The target is a phage integrase family site-specific recombinase from Pasteurellaceae.

Target sequence: MARITKPLTNTEIDRAKPKEKDYTLSDGQGLYLLIKTNASKLWRFNYYQPFTKKRILLGLGKYPEISLAQARKQRDEFLALLAQNVDPQLHRKQIELEEQMKFRTKSEAQAWANKLVRSFFYPSSSIVLPTREAVFRS

Starting minibinder: SRAEQRFRRNLLRAMQVMSRQGQRADEAEARARAEGNAARLREAQRRRAEHHRASQRTVNGYLQDYLDNQ

Modelled complex:
């Protein structure tokens, strides 16, 4: 059962040193910290997409800019969405479209929506969905 | 607003459907290519295009409803 994992402490994170290969420190419930060989400490959230069952790996930002508490808050929001059978990645794409609609003409919003729809069917299209920057907003 | 809430629910649901349809299209094309079956590849591509067009009409409707009820 993956949900039974000893939670991290700030002390463990601060003491974590780079090794010859990348390694991880788990906080449980899909949240973990990736320790890179170059000493970067990157928050990740791992979950299965509800409808495709694909494994999705979301970057949540860099420690210490994103604290343990902030990473946990983001994880808890994603878990609440998953409990409602809502995919966190798709939820963020929706938020991005809504923001574009606030700052675009009707024609521009329609064009953005067209590119979004096409991207689900033709992934090589030029539309670039929000990635790391959108994750850091939450 | 109720229009915003309706748009959120409808768009999110549509994206979930499109995500499944895209995955199924990818899988169907991969199978046809592995088998060297040109007829099945063309069929898979046609179904992908059909789903894309239908989804586009659906999302266009949700966006128009939202913009009309601001």
């Amino acid at each position: 059962m993956a949900r039974i994992t000893k939670p991290l402490t700030n002390t463990e994170i601060d003491r974590a040193k780079p090794k010859e290969k990348d390694y991880t420190l788990s906080d449980g419930q899909g949240l973990y910290l990736l320790i890179k060989t170059n000493a970067s400490k990157l928050w990740r959230f791992n979950y299965y997409q509800p409808f495709t069952k694909k494994r999705i790996l979301l970057g949540l930002g860099k420690y210490p800019e994103i604290s343990l508490a902030q990473a946990r808050k983001q994880r808890d929001e994603f878990l609440a969405l998953l409990a409602q059978n809502v995919d966190p990645q798709l939820h963020r794409k929706q938020i991005e479209l809504e923001e574009q609609m606030k700052f675009r003409t009707k024609s521009e919003a329609q064009a953005w929506a067209n590119k979004l729809v096409r991207s689900f069917f033709y992934p090589s299209s030029s539309i670039v969905l929000p990635t790391r920057e959108a994750v850091f907003r939450s | 607003s109720r229009a915003e809430q309706r748009f959120r629910r409808n768009l999110l649901r549509a994206m979930q459907v499109m995500s499944r349809q895209g995955q199924r299209a990818d899988e169907a094309e991969a199978r046809a290519r592995a088998e060297g079956n040109a007829a099945r590849l063309r069929e898979a591509q046609r179904r992908r295009a059909e789903h894309h067009r239908a989804s586009q009409r659906t999302v266009n409707g949700y966006l128009q409803d939202y913009l009309d009820n601001q």

All structures and effects described here are model predictions, and none has been tested in the lab.

## Mutant 1

The binder mutations R8T, L12F and R48Q are computed to be highly unfavorable. In the starting design, which is the parent sequence, R8 forms a salt bridge with target E98, L12 rests on target V86 and L90, and R48 hydrogen-bonds to the target backbone at F121. Removing both arginines may cost useful polar contacts, but the model cannot place the mutant reliably, so the cause is uncertain.

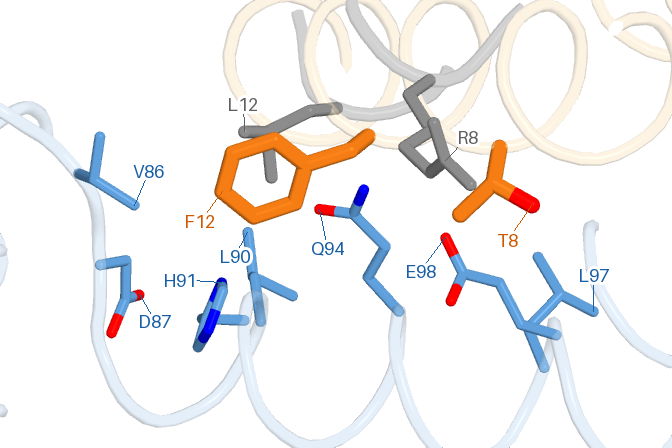
L12F and R8T near target V86, L90, Q94 and E98, with old side chains gray, new ones orange and target residues blue. Each close-up shows one of several predicted models, with close polar atoms joined by dashes; the text follows the consensus of the predictions, so the two can differ.

## Mutant 2

With M18Y, R20T, Q23F and V59T, the binder is much less likely to bind, by the model, and finds no clear position. The parent's M18 sits against a hydrophobic target patch of V117, F120 and F121, and V59 also touches V117. A rigid tyrosine and a polar threonine may suit this patch poorly. Phenylalanine also cannot make Q23's hydrogen bond to the backbone of target T52.

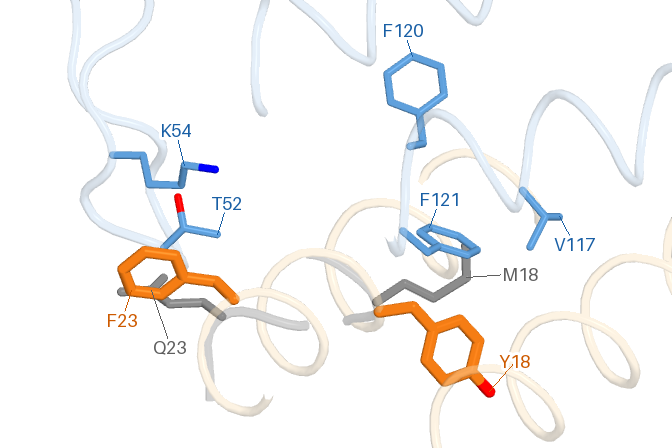
Q23F and M18Y beside target T52, K54, V117, F120 and F121.

## Mutant 3

M18N, R48Q, A49P and H52L are strongly disfavored by the calculation, leaving the binding geometry unresolved. Binder M18, R48 and H52 all contact target F121, so its surroundings change on several sides at once. Asparagine is a short, polar substitute for methionine, and proline could disrupt the binder's second helix.

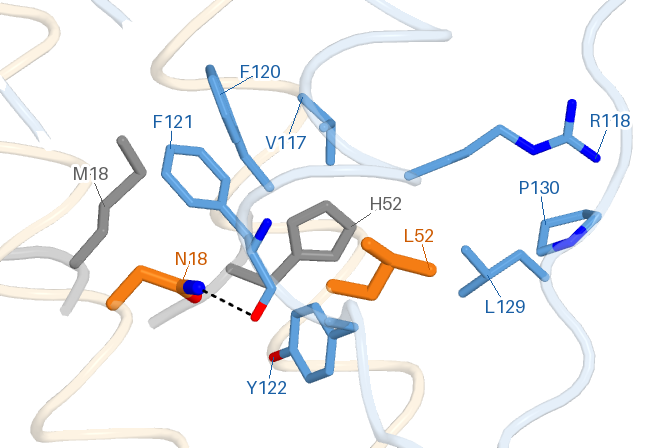
H52L and M18N around target V117, R118, F120, F121 and Y122.

## Mutant 4

Q16I, R20D, A25F and H51A leave predicted binding essentially unchanged, and the parent sequence stays. Binder I16 keeps target F51 but loses L90, while D20 moves from F51 to T52. The new F25 reaches target F121, which A51 still touches. These positions seem tolerant, although gains and losses could be canceling.

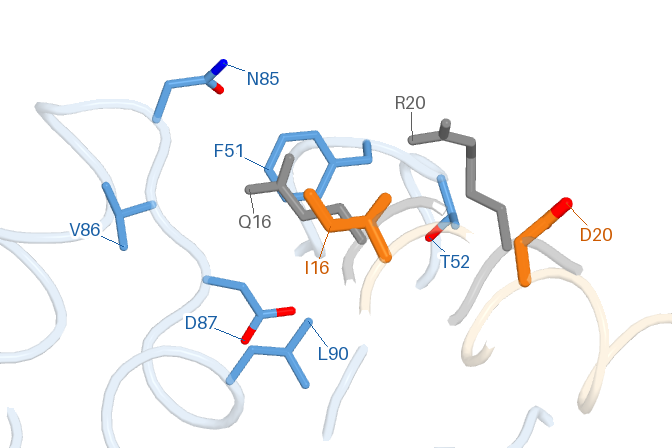
Q16I and R20D near target F51, T52 and L90.

## Mutant 5

The combination M15R, R48I, Q56V and V59L is predicted to destabilize the complex severely. No dependable structure emerges, but the parent offers clues. Binder M15 lies among target L90, Q94 and F120, a largely nonpolar setting where a charge could be costly. Valine, meanwhile, cannot reproduce Q56's hydrogen bond to target N114.

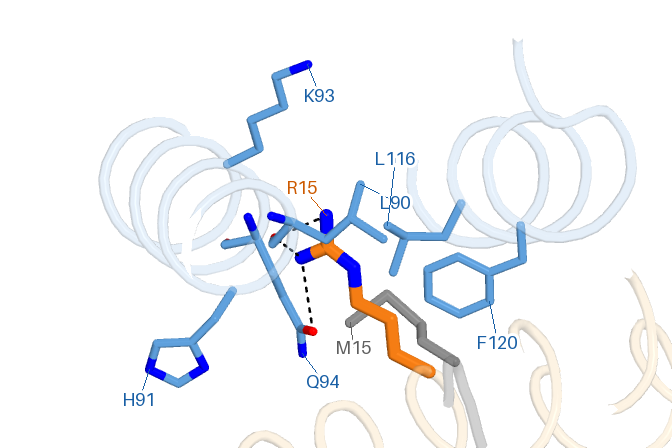
M15R among target L90, K93, Q94 and F120.

## Mutant 6

F7M, L12W, Q56K and L63F make the binder far less likely to bind, by the model, which settles on no placement. Binder F7 and L63 approach target M101 from different helices, and both change shape here. Tryptophan may crowd target V86 and L90, and K56 brings positive charge toward target R118.

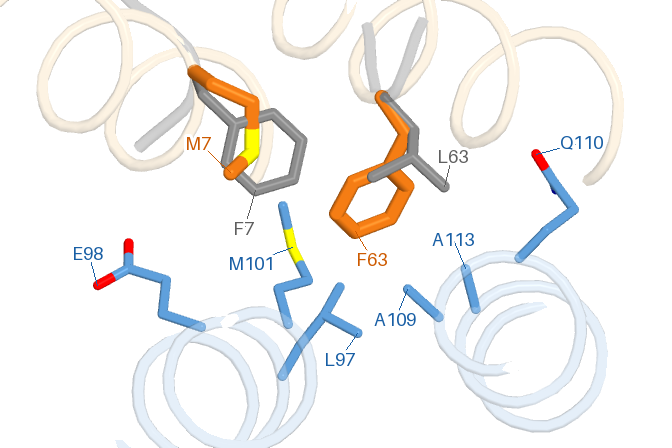
L63F and F7M laid onto the parent's pose, near target L97, M101, A109 and Q110.

## Mutant 7

The calculation heavily disfavors R8T, L11Q and Q64W, and gives no trustworthy arrangement. Besides removing the salt bridge to target E98, this mutant puts a polar amide where binder L11 meets target Q94 and L97, plausibly weakening hydrophobic packing. The original Q64 only grazes target K106.

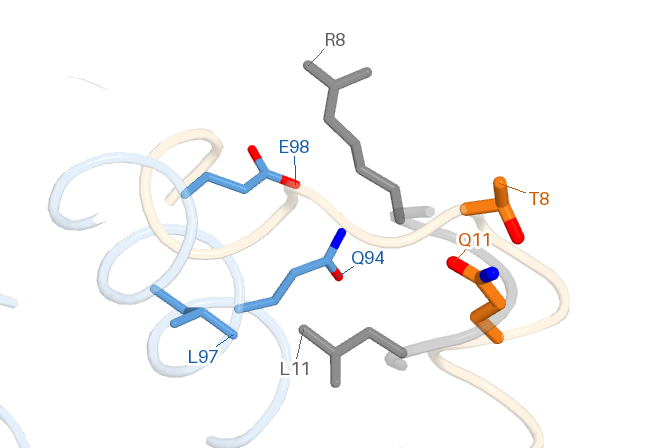
R8T and L11Q laid onto the parent's pose, beside target Q94, L97 and E98.

## Mutant 8

R8I, Q16E and R20D are computed to be roughly neutral and are not kept. Binder I8 still lies against target Q94 and E98 without a salt bridge, so that charge pair appears dispensable here. E16 trades target F51 and L90 for F136, and D20 has no lasting contact.

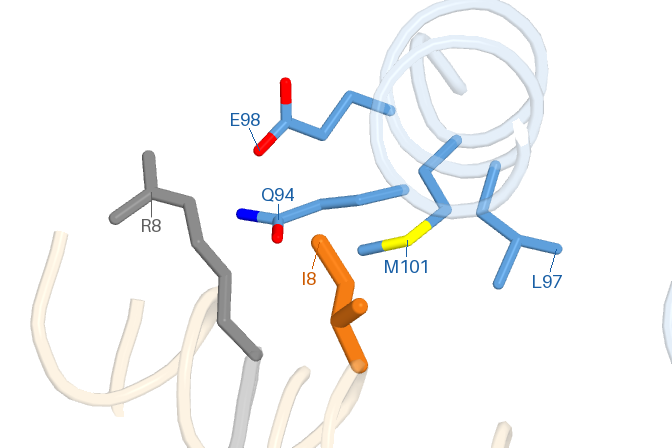
R8I next to target Q94, L97, E98 and M101.

## Mutant 9

Together, E4R, L12F, S19N and H52Q are predicted to stabilize the complex, and this mutant becomes the parent sequence. Binder F12 keeps target V86 and L90 and extends to Q94. N19, longer than serine, adds a hydrogen bond to target Q49 while staying against F120. Q52 retains target F121 and Y122 but leaves R118, and R4 just brushes E98.

The broader packing and new hydrogen bond could both contribute. L12F also appears in mutant 1, a reminder that a mutation cannot be judged by its group's result.

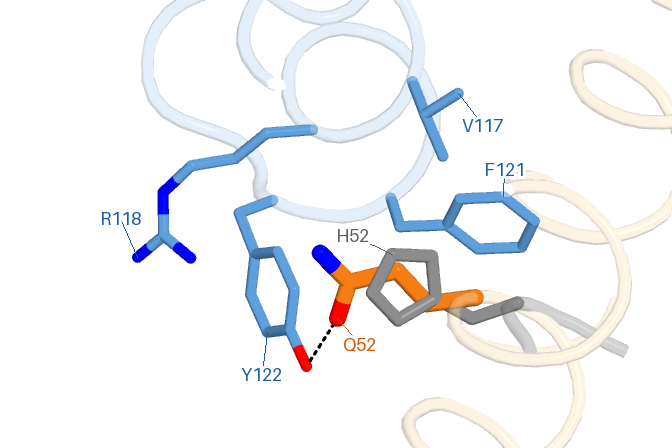
H52Q beside target V117, R118, F121 and Y122.

## Mutant 10

L11M, F12Y and E27L are computed to be unfavorable relative to the new parent. Binder Y12 gains a hydrogen bond to the backbone of target D87 but loses Q94. M11 switches from target L116 to L97, and L27 makes no persistent contact. These exchanges do not clearly explain the decline.

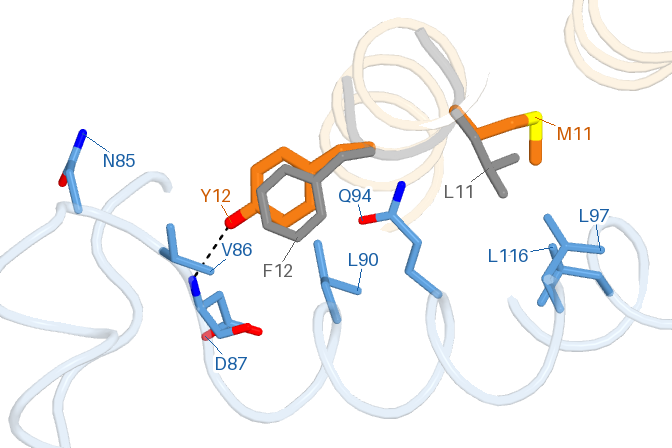
F12Y and L11M near target V86, D87, L90, L97 and L116.

## Mutant 11

With R8Q, N19E and Q23G, the binder is less likely to bind, by the model. Its E19 preserves the hydrogen bond to target Q49 but sits near the negatively charged D87, which may repel it. Q8 gives up the salt bridge to target E98. G23 loses most of the packing on target T52 and K54, and glycine tends to loosen helices.

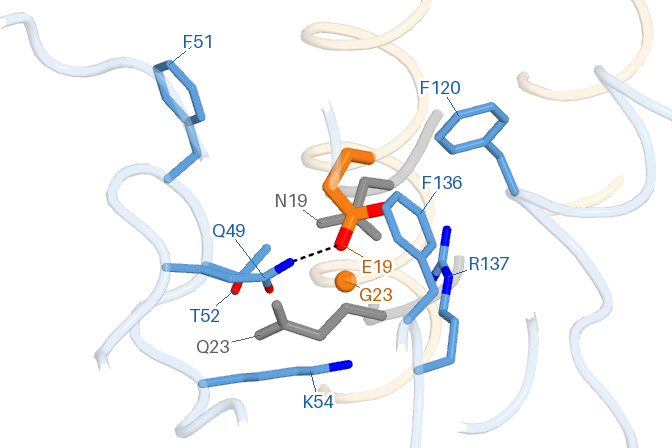
N19E and Q23G near target Q49, T52, K54 and F120.

## Mutant 12

R48H, Q56E and L67Y are favored by the calculation, giving the next parent sequence. Binder E56 exchanges hydrogen bonds to target A113 and N114 for a salt bridge with R118. Where L67 hardly reached the target, Y67 lies along T105, K106 and A109 and hydrogen-bonds to the backbone at M101 and R104, as leucine's side chain cannot. H48 leaves target F121 and Y122 for S124 and S125.

The binder also shifts, bringing its M15 onto target F121. Better anchoring of the second helix is a plausible explanation, though no mutation is tested alone.

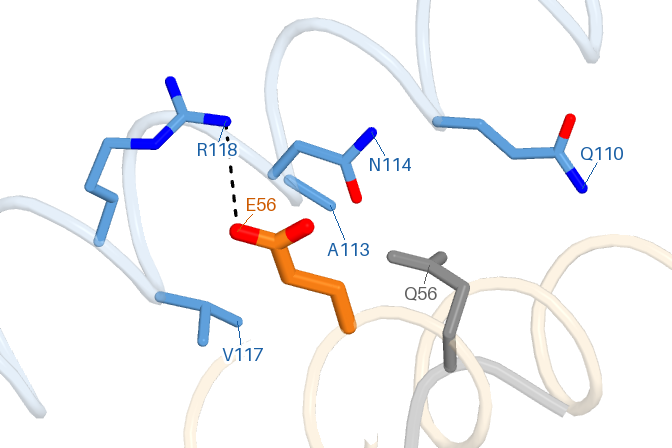
Q56E beside target N114, V117 and R118.

## Mutant 13

N19I, D26S, H51Y and Y66M are predicted to destabilize the complex substantially. Binder I19 still touches target L90 but cannot hydrogen-bond to Q49. Y51 moves from target Y122 to F121, and binder M18 loses Y122 too. M66 stays on target M101, and position 26 remains peripheral. The lost hydrogen bond and rearranged aromatic contacts may both matter.

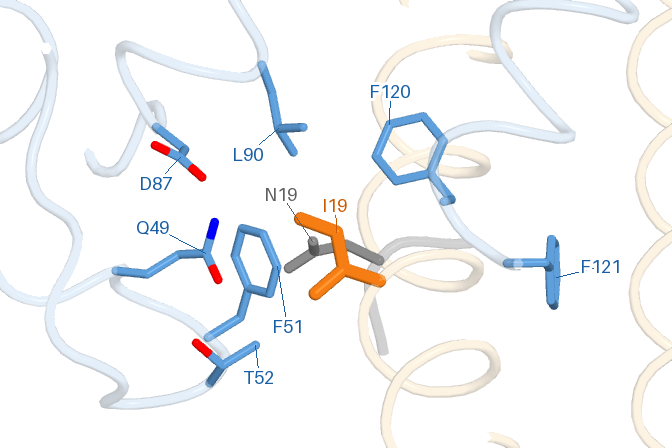
N19I among target Q49, L90, F120 and F121.

## Mutant 14

The set F7M, M18L, Q21A and V59S is computed to be very unfavorable, with no convincing bound structure. In the parent, binder M18 contacts target V117, F121 and Y122, and branched leucine may fit there less well. Alanine removes Q21's hydrogen bond to Y122, while the changes at 7 and 59 alter nonpolar side chains facing target M101 and V117.

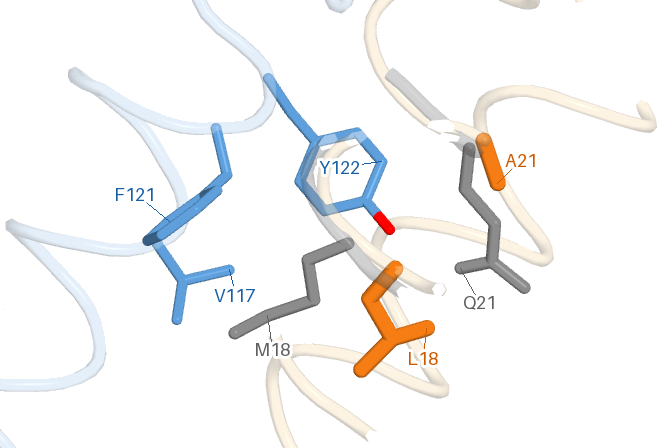
M18L and Q21A laid onto the parent's pose, near target V117, F121 and Y122.

## Mutant 15

R8M, L11S, A49G and E56Q leave the binder much less likely to bind, by the model. Its M8 and Q56 lose the salt bridges to target E98 and R118, although Q56 regains a hydrogen bond to N114. Small, polar S11 scarcely reaches target Q94 and L97, and G49 may soften the second helix. The losses seem spread across both helices.

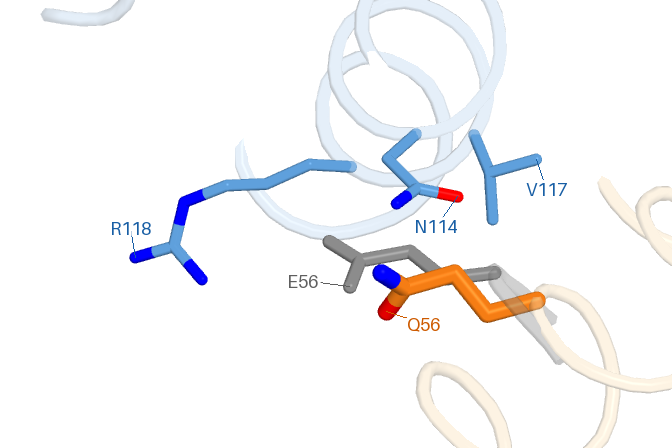
E56Q next to target N114, V117 and R118.

## Mutant 16

N19E, H48R, Q52K and Y67L are sharply disfavored by the calculation. Binder L67 loses tyrosine's backbone hydrogen bonds and most of its packing. K52 gives up a hydrogen bond to target S125 and puts positive charge beside R118. E19 keeps target Q49, and R48 again bonds to the backbone of F121, but as the binder shifts, these evidently do not compensate.

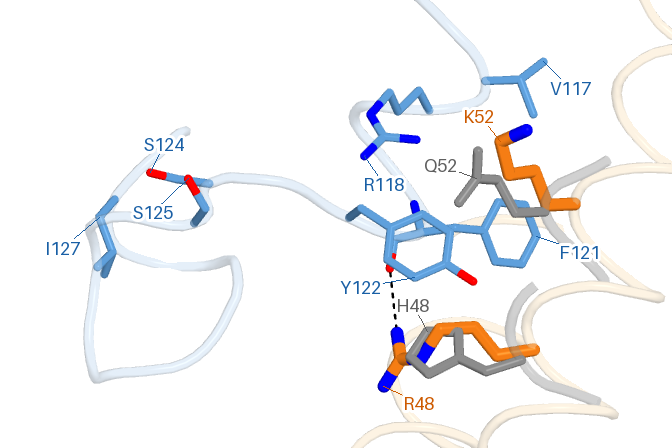
Q52K and H48R near target R118, F121, Y122 and S125.

## What the target wants

The best design is mutant 12, which carries E4R, L12F, S19N, R48H, H52Q, Q56E and L67Y and is predicted to be far more likely to bind than the start.

Final sequence: SRARQRFRRNLFRAMQVMNRQGQRADEAEARARAEGNAARLREAQRRHAEHQRASERTVNGYLQDYYDNQ

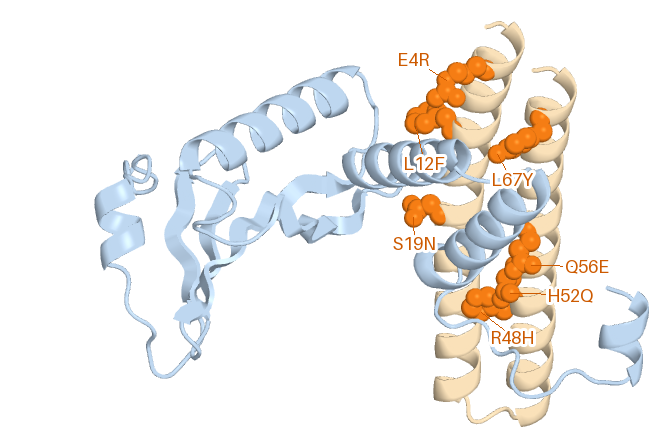
The final complex, with the target pale blue, the binder pale orange and the side chains changed from the start as orange spheres.

The predictions favor a hydrophobic face on the binder's first helix: F7 on target M101, L11 on L97, F12 on V86, and flexible M15 and M18 against F121. On the second helix, L63 and Y66 also cover target M101.

Around this core, they favor well-matched polar groups. Neutral amides at binder 19, 21 and 52 hydrogen-bond to target Q49, Y122 and S125. An acid at 56 pairs with target R118, H48 rests on S124 and S125, and tyrosine at 67 combines packing with backbone hydrogen bonds. Binder positions 16 and 20 look more forgiving, at least in the starting design.

The calculations argue against polar replacements at binder 11, 15 and 18, an acid at 19 near target D87, and lysine at 52 or 56 near target R118. Every mutant that alters binder F7, M18 or V59 is also strongly disfavored. Because the mutations always come in groups, these preferences remain inferences.